Replacements in a minibinder against ribosomal protein S9

The starting design was a 71-residue, four-helix minibinder modelled against 30S ribosomal protein S9. All structures and outcomes here were computed rather than measured, with the effect of each change inferred from the predicted interface.

Target sequence: MGKIFVGRRKRAVARVRVEKGERNIIVNHTPIENFPKIAQLKILEPLLIAGNENFKISANVRGGGIMGQAEAIAQGIAKGLVSLEGEELKRKFLDYDRNLLIPDVRRTEPHKPSRSKKGPRRHKQRSKR

Starting design: MSMEEFKKMLEQQGNNDVAKMSLIREQLRSTKSRKDRRWLLNLLIKIAKRSGYAHLVHYAERIRREVEAEQ

This is the structural model for those sequences.
């Protein structure tokens, strides 16, 4: 009887259950290994950030495209992991990628690109608070 | 996936250390060559150290021990 955590990405909605146990990841009744590698990587991202793969994960996802679904699932997994492992993990997720726990309504900010492509000669002098 | 395809996909991840580590971890599951497995493990640890997250280094070292125990 595991709690269900909801993840969303654009039109995709994932309902995710996370339990401690031997690694086993099922998406829509299909092992994760049957999904495109790129989608697999996104789904696995929260486990890598947590540093522990030993979870039984069951996700049901609807809507959106394959990558939107993968992102929705990843968000649900992250929420479930925080519920099991606590606030220290929540801080790691927020530091790494806020979209793993927070809705993705935040897209393009109107200021300069938040991440410049390796522009070392440019030194980011602007402090952002 | 082939090592050629793996290297292309790895480059496509840019500066995303977590995605690179996930890709390496998954490649290790299907790689049989001892030389390639060692190369992947070294790369996994290198990227983990570059990430700046100590717990990712601990994770990568654990994976190395598990893979070496299989051999």
């Amino acid at each position: 009887m595991g709690k269900i955590f909801v993840g969303r990405r654009k039109r995709a909605v994932a309902r995710v259950r996370v339990e401690k146990g031997e690694r086993n990841i099922i998406v829509n009744h299909t092992p994760i290994e049957n999904f495109p590698k790129i989608a697999q990587l996104k789904i696995l991202e929260p486990l890598l950030i947590a540093g522990n793969e030993n979870f039984k994960i069951s996700a049901n996802v609807r809507g959106g495209g394959i990558m939107g679904q993968a992102e929705a699932i990843a968000q649900g997994i992250a929420k479930g992991l925080v519920s099991l492992e606590g606030e220290e993990l929540k801080r790691k997720f927020l530091d790494y990628d806020r979209n793993l726990l927070i809705p993705d309504v935040r897209r393009t900010e109107p200021h300069k690109p938040s991440r410049s492509k390796k522009g070392p000669r440019r030194h980011k002098q602007r402090s952002k608070r | 996936m082939s090592m050629e395809e793996f290297k292309k996909m790895l480059e496509q991840q840019g500066n995303n250390d977590v995605a690179k580590m996930s890709l390496i971890r998954e490649q290790l599951r299907s790689t049989k060559s001892r030389k390639d497995r060692r190369w992947l493990l070294n790369l996994l640890i290198k990227i983990a150290k570059r990430s700046g997250y100590a717990h990712l280094v601990h994770y990568a070292e654990r994976i190395r021990r598990e893979v070496e125990a299989e051999q």

The binder's second helix lay along a largely hydrophobic stretch of target helix, from Leu41 to Ile49, and formed salt bridges with target Arg23 and Glu53. Its fourth helix and the preceding loop reached target Leu48, Gly51, Lys92 and Asp95, while its N-terminal region rested against target Lys37.

The first design carried H55D. Binder His55, in the fourth helix, had hydrogen-bonded to the backbone of target Ile49 and leaned on Lys92. With this replacement, predicted engagement was severely impaired. No reliable bound arrangement emerged, perhaps because aspartate is shorter and cannot donate a hydrogen bond as histidine can. The start remained the current lead.

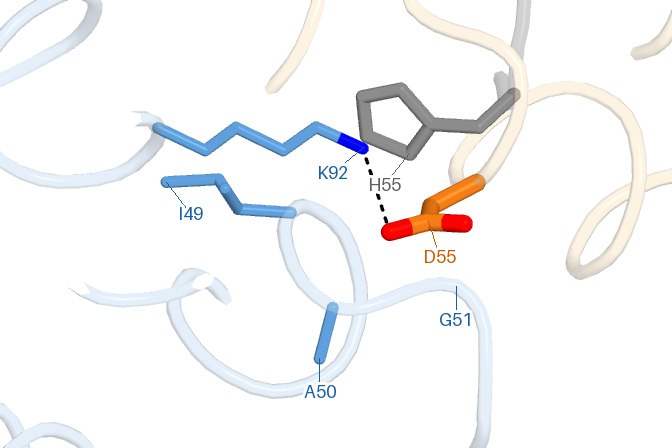
H55D, with the old side chain gray, the new one orange, and target Ile49, Ala50, Gly51 and Lys92 blue. Here and below, any dashes link polar atoms that lie close in one sampled model; some don't hold up in repeat predictions, and the text doesn't count them.

The next design combined V18L and L23V in the second helix. Binder Val18 had nestled among target Glu45, Leu48, Ile49 and Tyr96, and binder Leu23 against target Leu41. Once both were introduced, the design became a weaker binder in prediction. It could not be placed with confidence. Both residues stayed hydrophobic, suggesting that shape mattered at one or both sites.

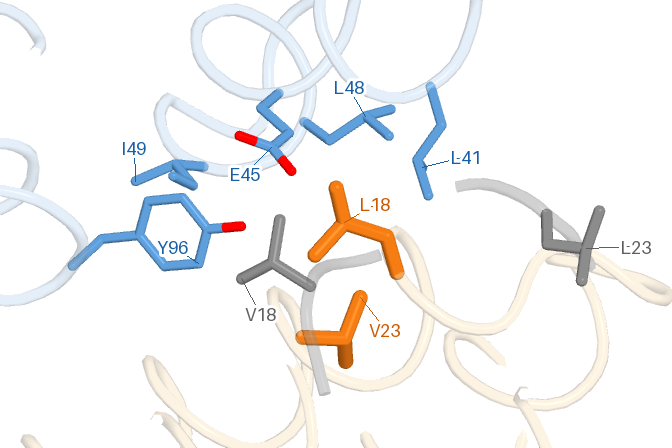
V18L and L23V beside target Leu41, Glu45, Leu48, Ile49 and Tyr96.

R29M and H55W followed. Binder Arg29, in the second helix, had paired with target Glu53 while touching the like-charged Arg23, and binder His55 had met target Ile49 and Lys92. Carrying both, the binder fell far below the current lead in modelled binding. Its position was uncertain. Either the missing charge or tryptophan's bulk could have been responsible.

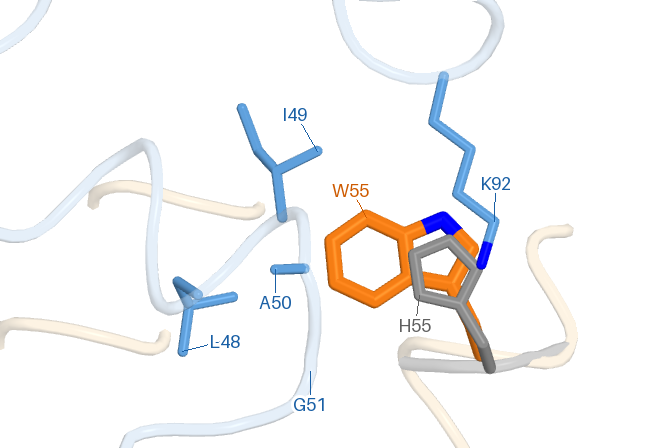
H55W laid onto the earlier pose, near target Leu48, Ile49 and Lys92.

S22V altered the middle of the second helix, where binder Ser22 had only grazed target Leu41, Leu44, Glu45 and Leu48. When the binder took on valine, its predicted engagement was greatly enhanced. Val22 sat snugly against those same residues, its branched, nonpolar side chain probably filling a hollow that the small, polar serine had left open. This design became the current lead.

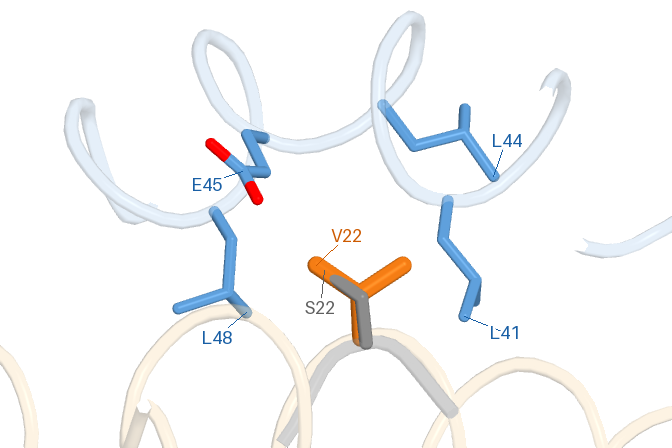
S22V among target Leu41, Leu44, Glu45 and Leu48.

N16S and V18G came together. Binder Asn16, in a loop, had hydrogen-bonded to target Tyr96, which also bordered the site holding binder Val18. With the pair introduced, the design was predicted to be a much weaker binder. Ser16 hydrogen-bonded to target Glu45 and Tyr96, but Gly18 offered only a backbone hydrogen bond to Tyr96, and binder Val22 lost touch with target Glu45. The polar gains apparently did not repay the lost packing.

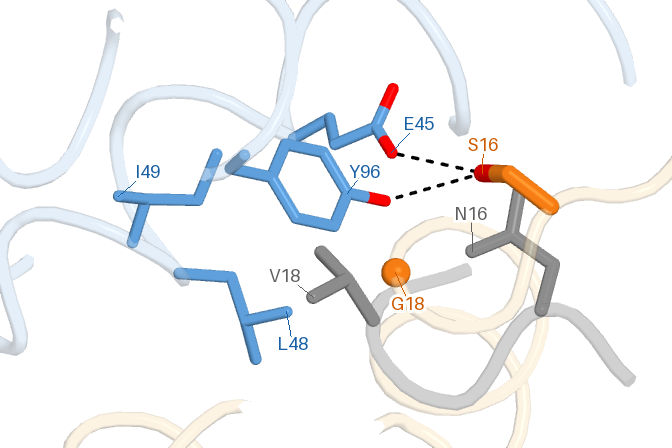
V18G and N16S near target Glu45, Leu48, Ile49 and Tyr96.

Another design paired L23W with Y53N. Binder Leu23 had touched target Leu41, and the binder's loop residue Tyr53 had hydrogen-bonded to target Asp95. Relative to the current lead, computed binding was heavily impaired. The prediction settled on no dependable complex. Tryptophan may have been too large, or asparagine too short to reach its partner.

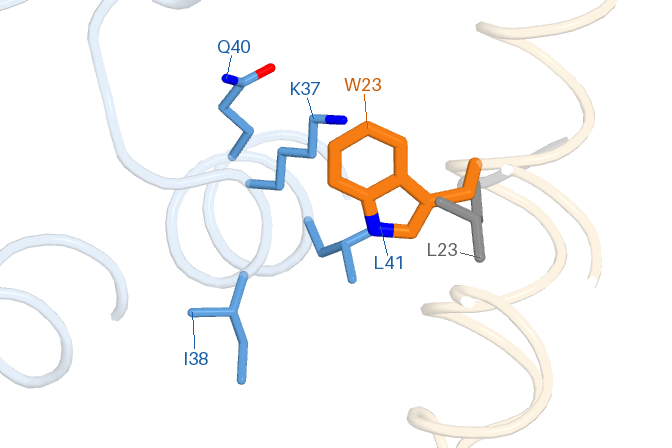
L23W beside target Lys37, Ile38, Gln40 and Leu41.

M9L and V22A changed binder Met9, which had rested on target Lys37 from the first helix, and binder Val22, seated between target Leu41 and Leu48. With these replacements, expected engagement was impaired. Leu9 kept target Lys37 and added Ile38, but Ala22 reached only Leu48, which binder Leu56 no longer touched. Alanine, like serine, was probably too small for the hollow.

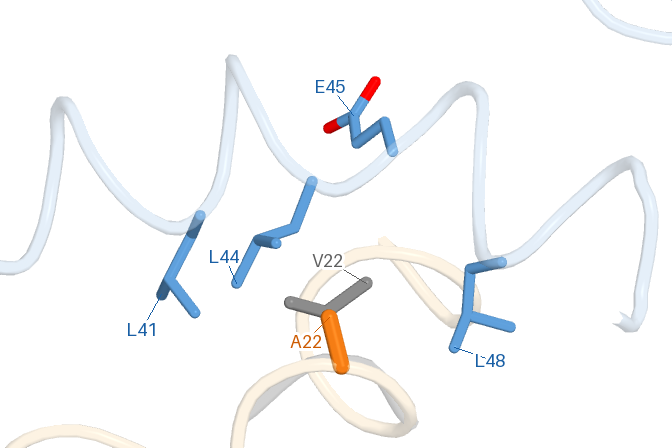
V22A among target Leu41, Leu44, Glu45 and Leu48.

Y53R and R62E replaced two hydrogen-bonding residues: binder Tyr53, which had met target Asp95, and binder Arg62, which had reached the backbone of target Gly51 from the fourth helix. Once they were introduced, the design became a tighter binder in prediction. Arg53 formed a salt bridge with target Asp95 and lay against Tyr96, Glu62 only skimmed target Gly51, and binder Tyr59 gained contact with target Asn52. The new charge pair was a plausible cause, though neither replacement was tested alone. Both joined Val22 in the current lead.

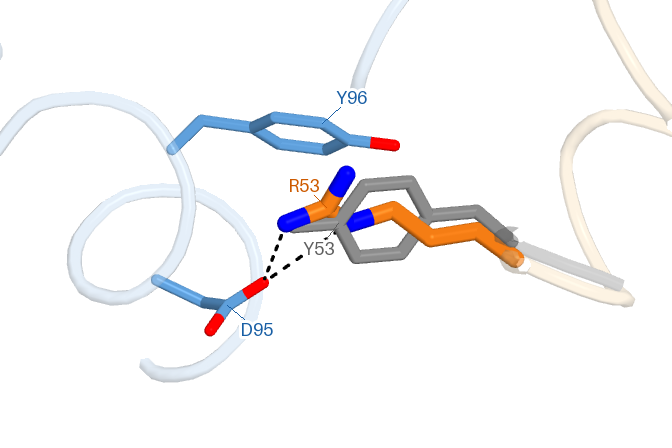
Y53R beside target Asp95 and Tyr96.

R25A changed binder Arg25, in the second helix, which had lain against target Glu53 in a salt bridge. Carrying alanine, the binder was far poorer in predicted binding than the current lead. No trustworthy placement remained. As a lone replacement, it suggested that arginine's reach and charge helped anchor this edge of the interface.

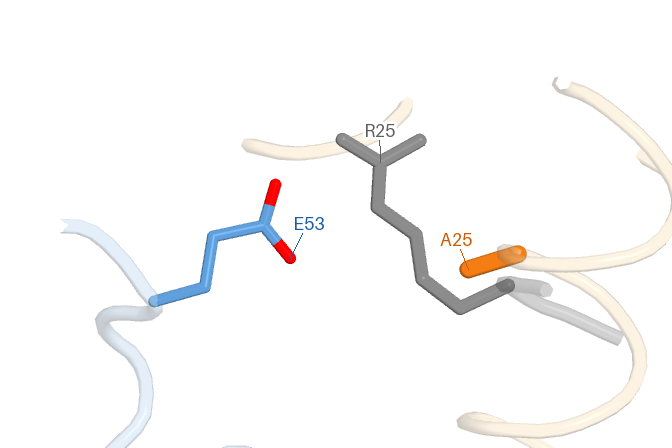
R25A laid onto the earlier pose, near target Glu53.

V18G was then combined with R29M. Binder Val18 had filled the site beside target Ile49 and Tyr96, and binder Arg29 had contacted target Arg23 and Glu53. When the binder took on both, modelled engagement dropped sharply. The complex was poorly defined. Glycine removes packing and tends to loosen helices, and methionine cannot form a salt bridge, so either could have contributed.

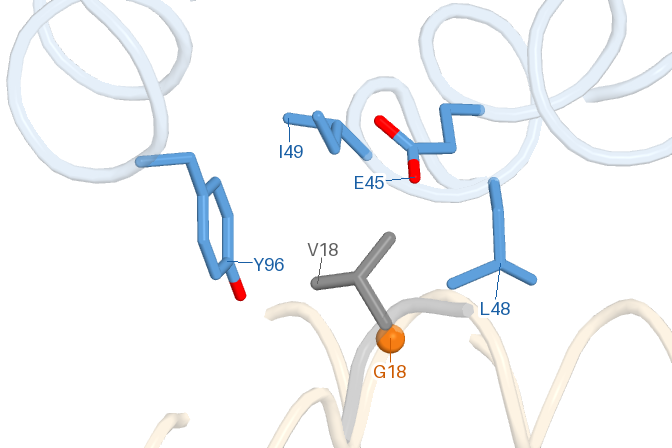
V18G laid onto the earlier pose, among target Glu45, Leu48, Ile49 and Tyr96.

The next design held M1F and E26N. Binder Met1 had touched target Lys37, while binder Glu26, in the second helix, had paired with target Arg23 and rested on Leu44. With both introduced, it was computed to be a much weaker binder. Its placement was unreliable. The shorter, neutral asparagine would give up the salt bridge, although an effect of phenylalanine could not be excluded.

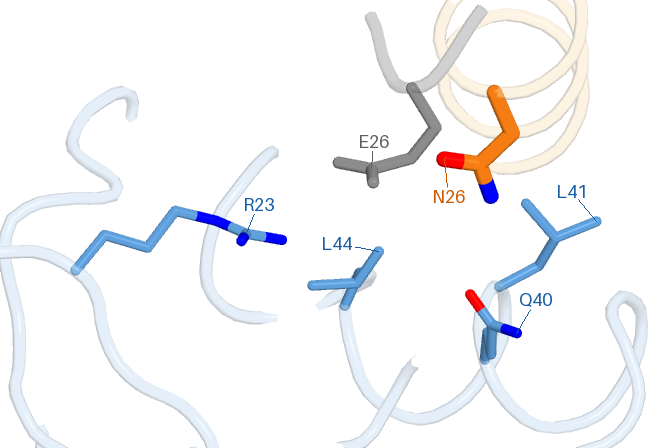
E26N near target Arg23, Gln40, Leu41 and Leu44.

I45V and H55F changed binder Ile45, a third-helix residue without lasting target contact, and binder His55, the partner of target Ile49 and Lys92. Against the current lead, expected binding was greatly impaired. No convincing arrangement was found. Phenylalanine keeps a ring but lacks histidine's hydrogen-bonding nitrogens, a possible explanation, though Val45 might also have disturbed the binder's fold.

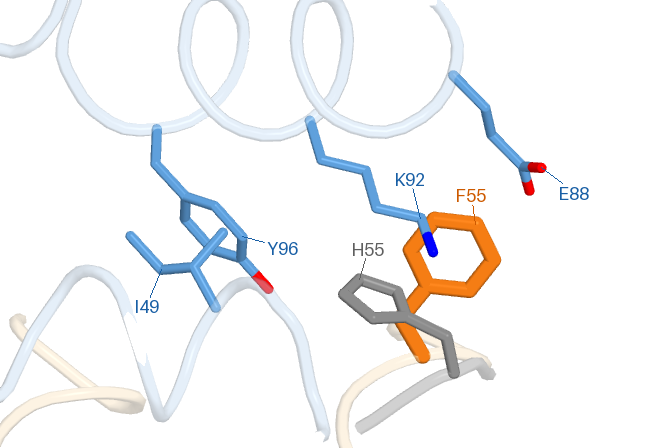
H55F laid onto the earlier pose, near target Ile49, Glu88, Lys92 and Tyr96.

Q13V and S30T came next. Binder Gln13, in the first helix, had brushed target Ile38 and Leu41, and binder Ser30, in the second, had made no consistent contact. With these replacements, predicted engagement was enhanced. Val13 only grazed target Leu41 and Thr30 still had no regular partner, while binder Met9 gained contact with target Ile38. The contacts did not clearly explain the gain. Both replacements were carried into the current lead.

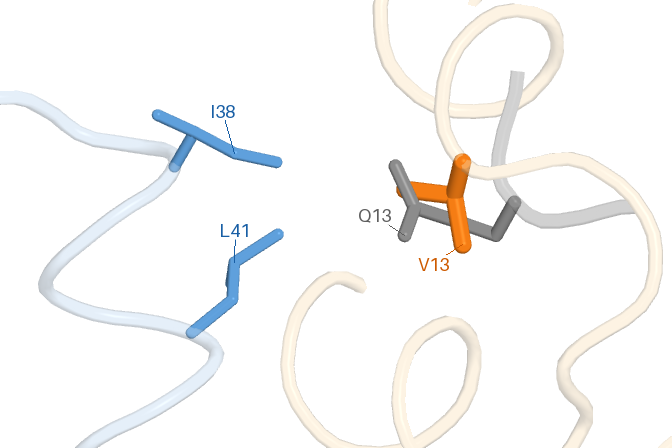
Q13V beside target Ile38 and Leu41.

L23Y and L56I replaced binder Leu23, against target Leu41, and binder Leu56, which had met target Leu48 from the fourth helix. Once they were introduced, the design became a far weaker binder in the model. Tyr23 reached target Lys37 as well as Leu41, but binder Met1 and Met9 lost Lys37. Ile56 scarcely met target Leu48, and binder Glu26 came near the like-charged target Glu53. The pair seemed to have shifted the wider fit.

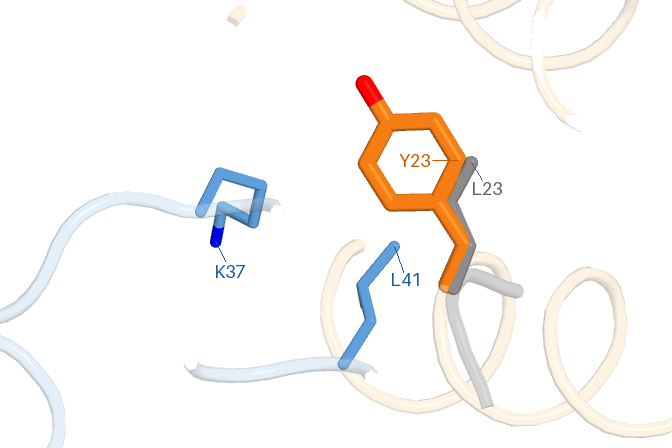
L23Y beside target Lys37 and Leu41.

L23S and R29P both fell in the binder's second helix, where Leu23 had covered target Leu41 and Arg29 had paired with target Glu53. Carrying them, the binder trailed the current lead by a wide margin in predicted binding. It had no well-defined position. Serine would surrender hydrophobic contact, and proline would remove the charge and might distort the helix.

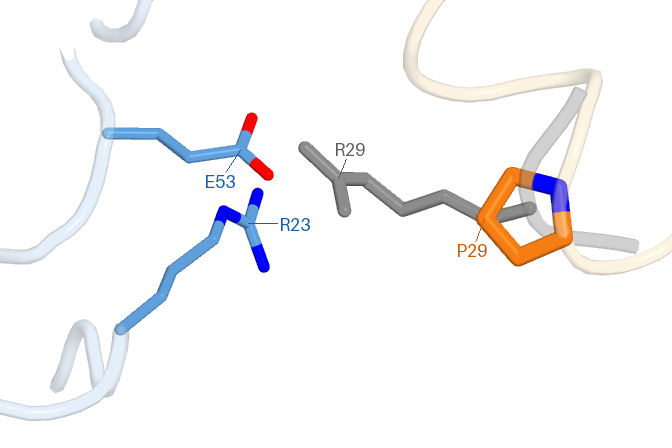
R29P laid onto the earlier pose, near target Arg23 and Glu53.

M9L was then tried alone, with binder Met9 now resting on target Lys37 and Ile38. When the binder took on leucine, its expected engagement was about the same. Leu9 kept both contacts, so either side chain seemed adequate. This pointed to V22A as the likelier cause of the earlier paired loss, although the background differed. The current lead kept Met9.

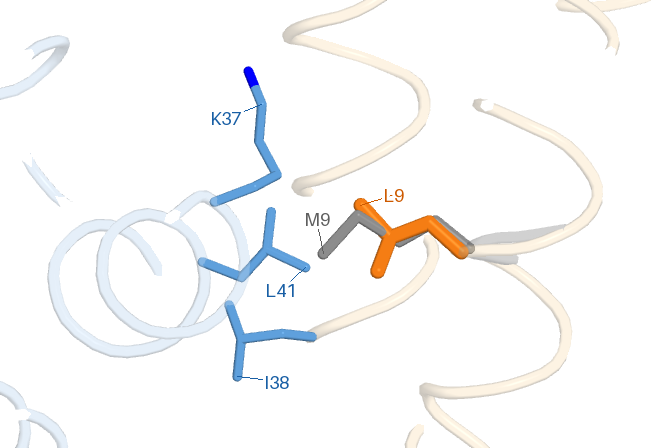
M9L near target Lys37, Ile38 and Leu41.

V18I was paired with Y59L. Binder Val18 had touched target Glu45, Leu48, Ile49 and Tyr96, and binder Tyr59, in the fourth helix, had covered target Leu48, Gly51 and Asn52. With both introduced, the design was predicted to bind much more weakly. Neither new residue held target Leu48, and Leu59 met only Ile49. Binder Asn16 lost its hydrogen bond, and binder Arg53 traded its salt bridge for a hydrogen bond to the backbone of target Asp95. Poorer coverage of Leu48 may have unsettled these neighbouring contacts.

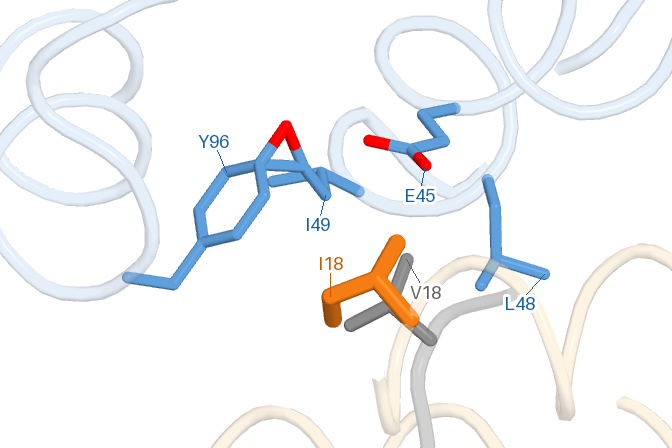
V18I among target Glu45, Leu48, Ile49 and Tyr96.

M1Y and E26Q changed binder Met1, on target Lys37, and binder Glu26, which had contacted target Arg23 and Leu44. Compared with the current lead, modelled binding was strongly impaired. Tyr1 kept target Lys37 and Gln26 kept Leu44, but the salt bridge to Arg23 vanished and binder Tyr59 lost target Asn52. Since glutamine is close to glutamate in size, lost charge was a likely cause, though position 26 never changed without position 1.

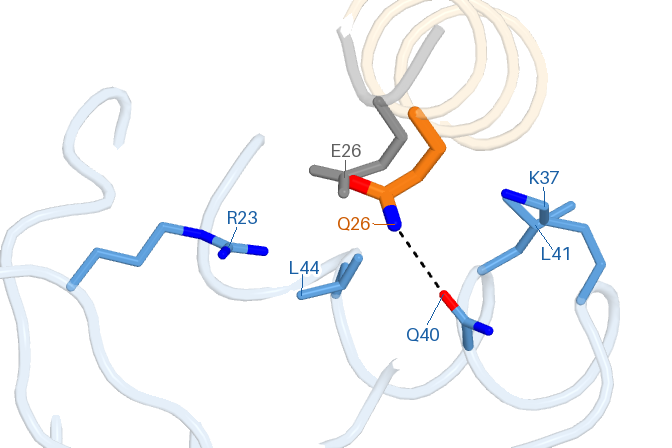
E26Q near target Arg23, Lys37, Gln40, Leu41 and Leu44.

The best design overall carried Q13V, S22V, S30T, Y53R and R62E. Its interface was confidently modelled, and its predicted binding was far better than that of the start.

Final design: MSMEEFKKMLEQVGNNDVAKMVLIREQLRTTKSRKDRRWLLNLLIKIAKRSGRAHLVHYAEEIRREVEAEQ

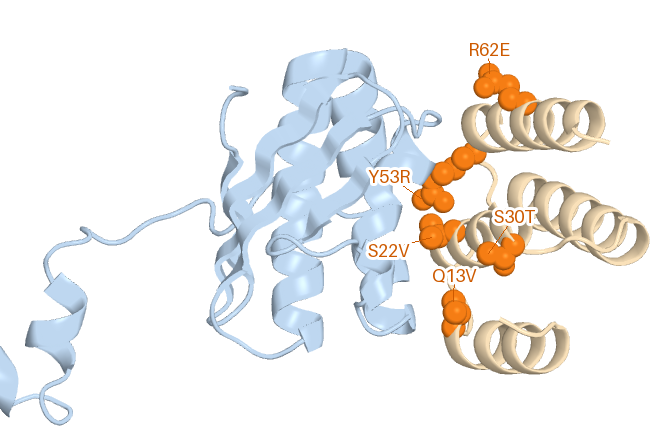
The whole final complex, with the target pale blue, the binder pale orange, and side chains that differ from the start as orange spheres.

For this target, the predictions favored closely fitted hydrophobic side chains along the helix from Leu41 to Ile49. On the binder, that meant valine at 22, the clearest single gain, with valine at 18, leucine at 23 and 56, and tyrosine at 59. Around this core they favored binder Arg25 and Arg29 facing target Glu53, binder Glu26 facing target Arg23, binder Arg53 facing target Asp95, and binder His55 at the backbone of target Ile49. Of these preferences, only those at 22, 25 and 55 rested on single replacements. Binder position 9 accepted methionine or leucine. The predictions argued against small residues at 18 or 22, larger ones at 18 or 23, removing the charges that formed salt bridges, and exchanging His55 for an acid or a hydrophobic ring.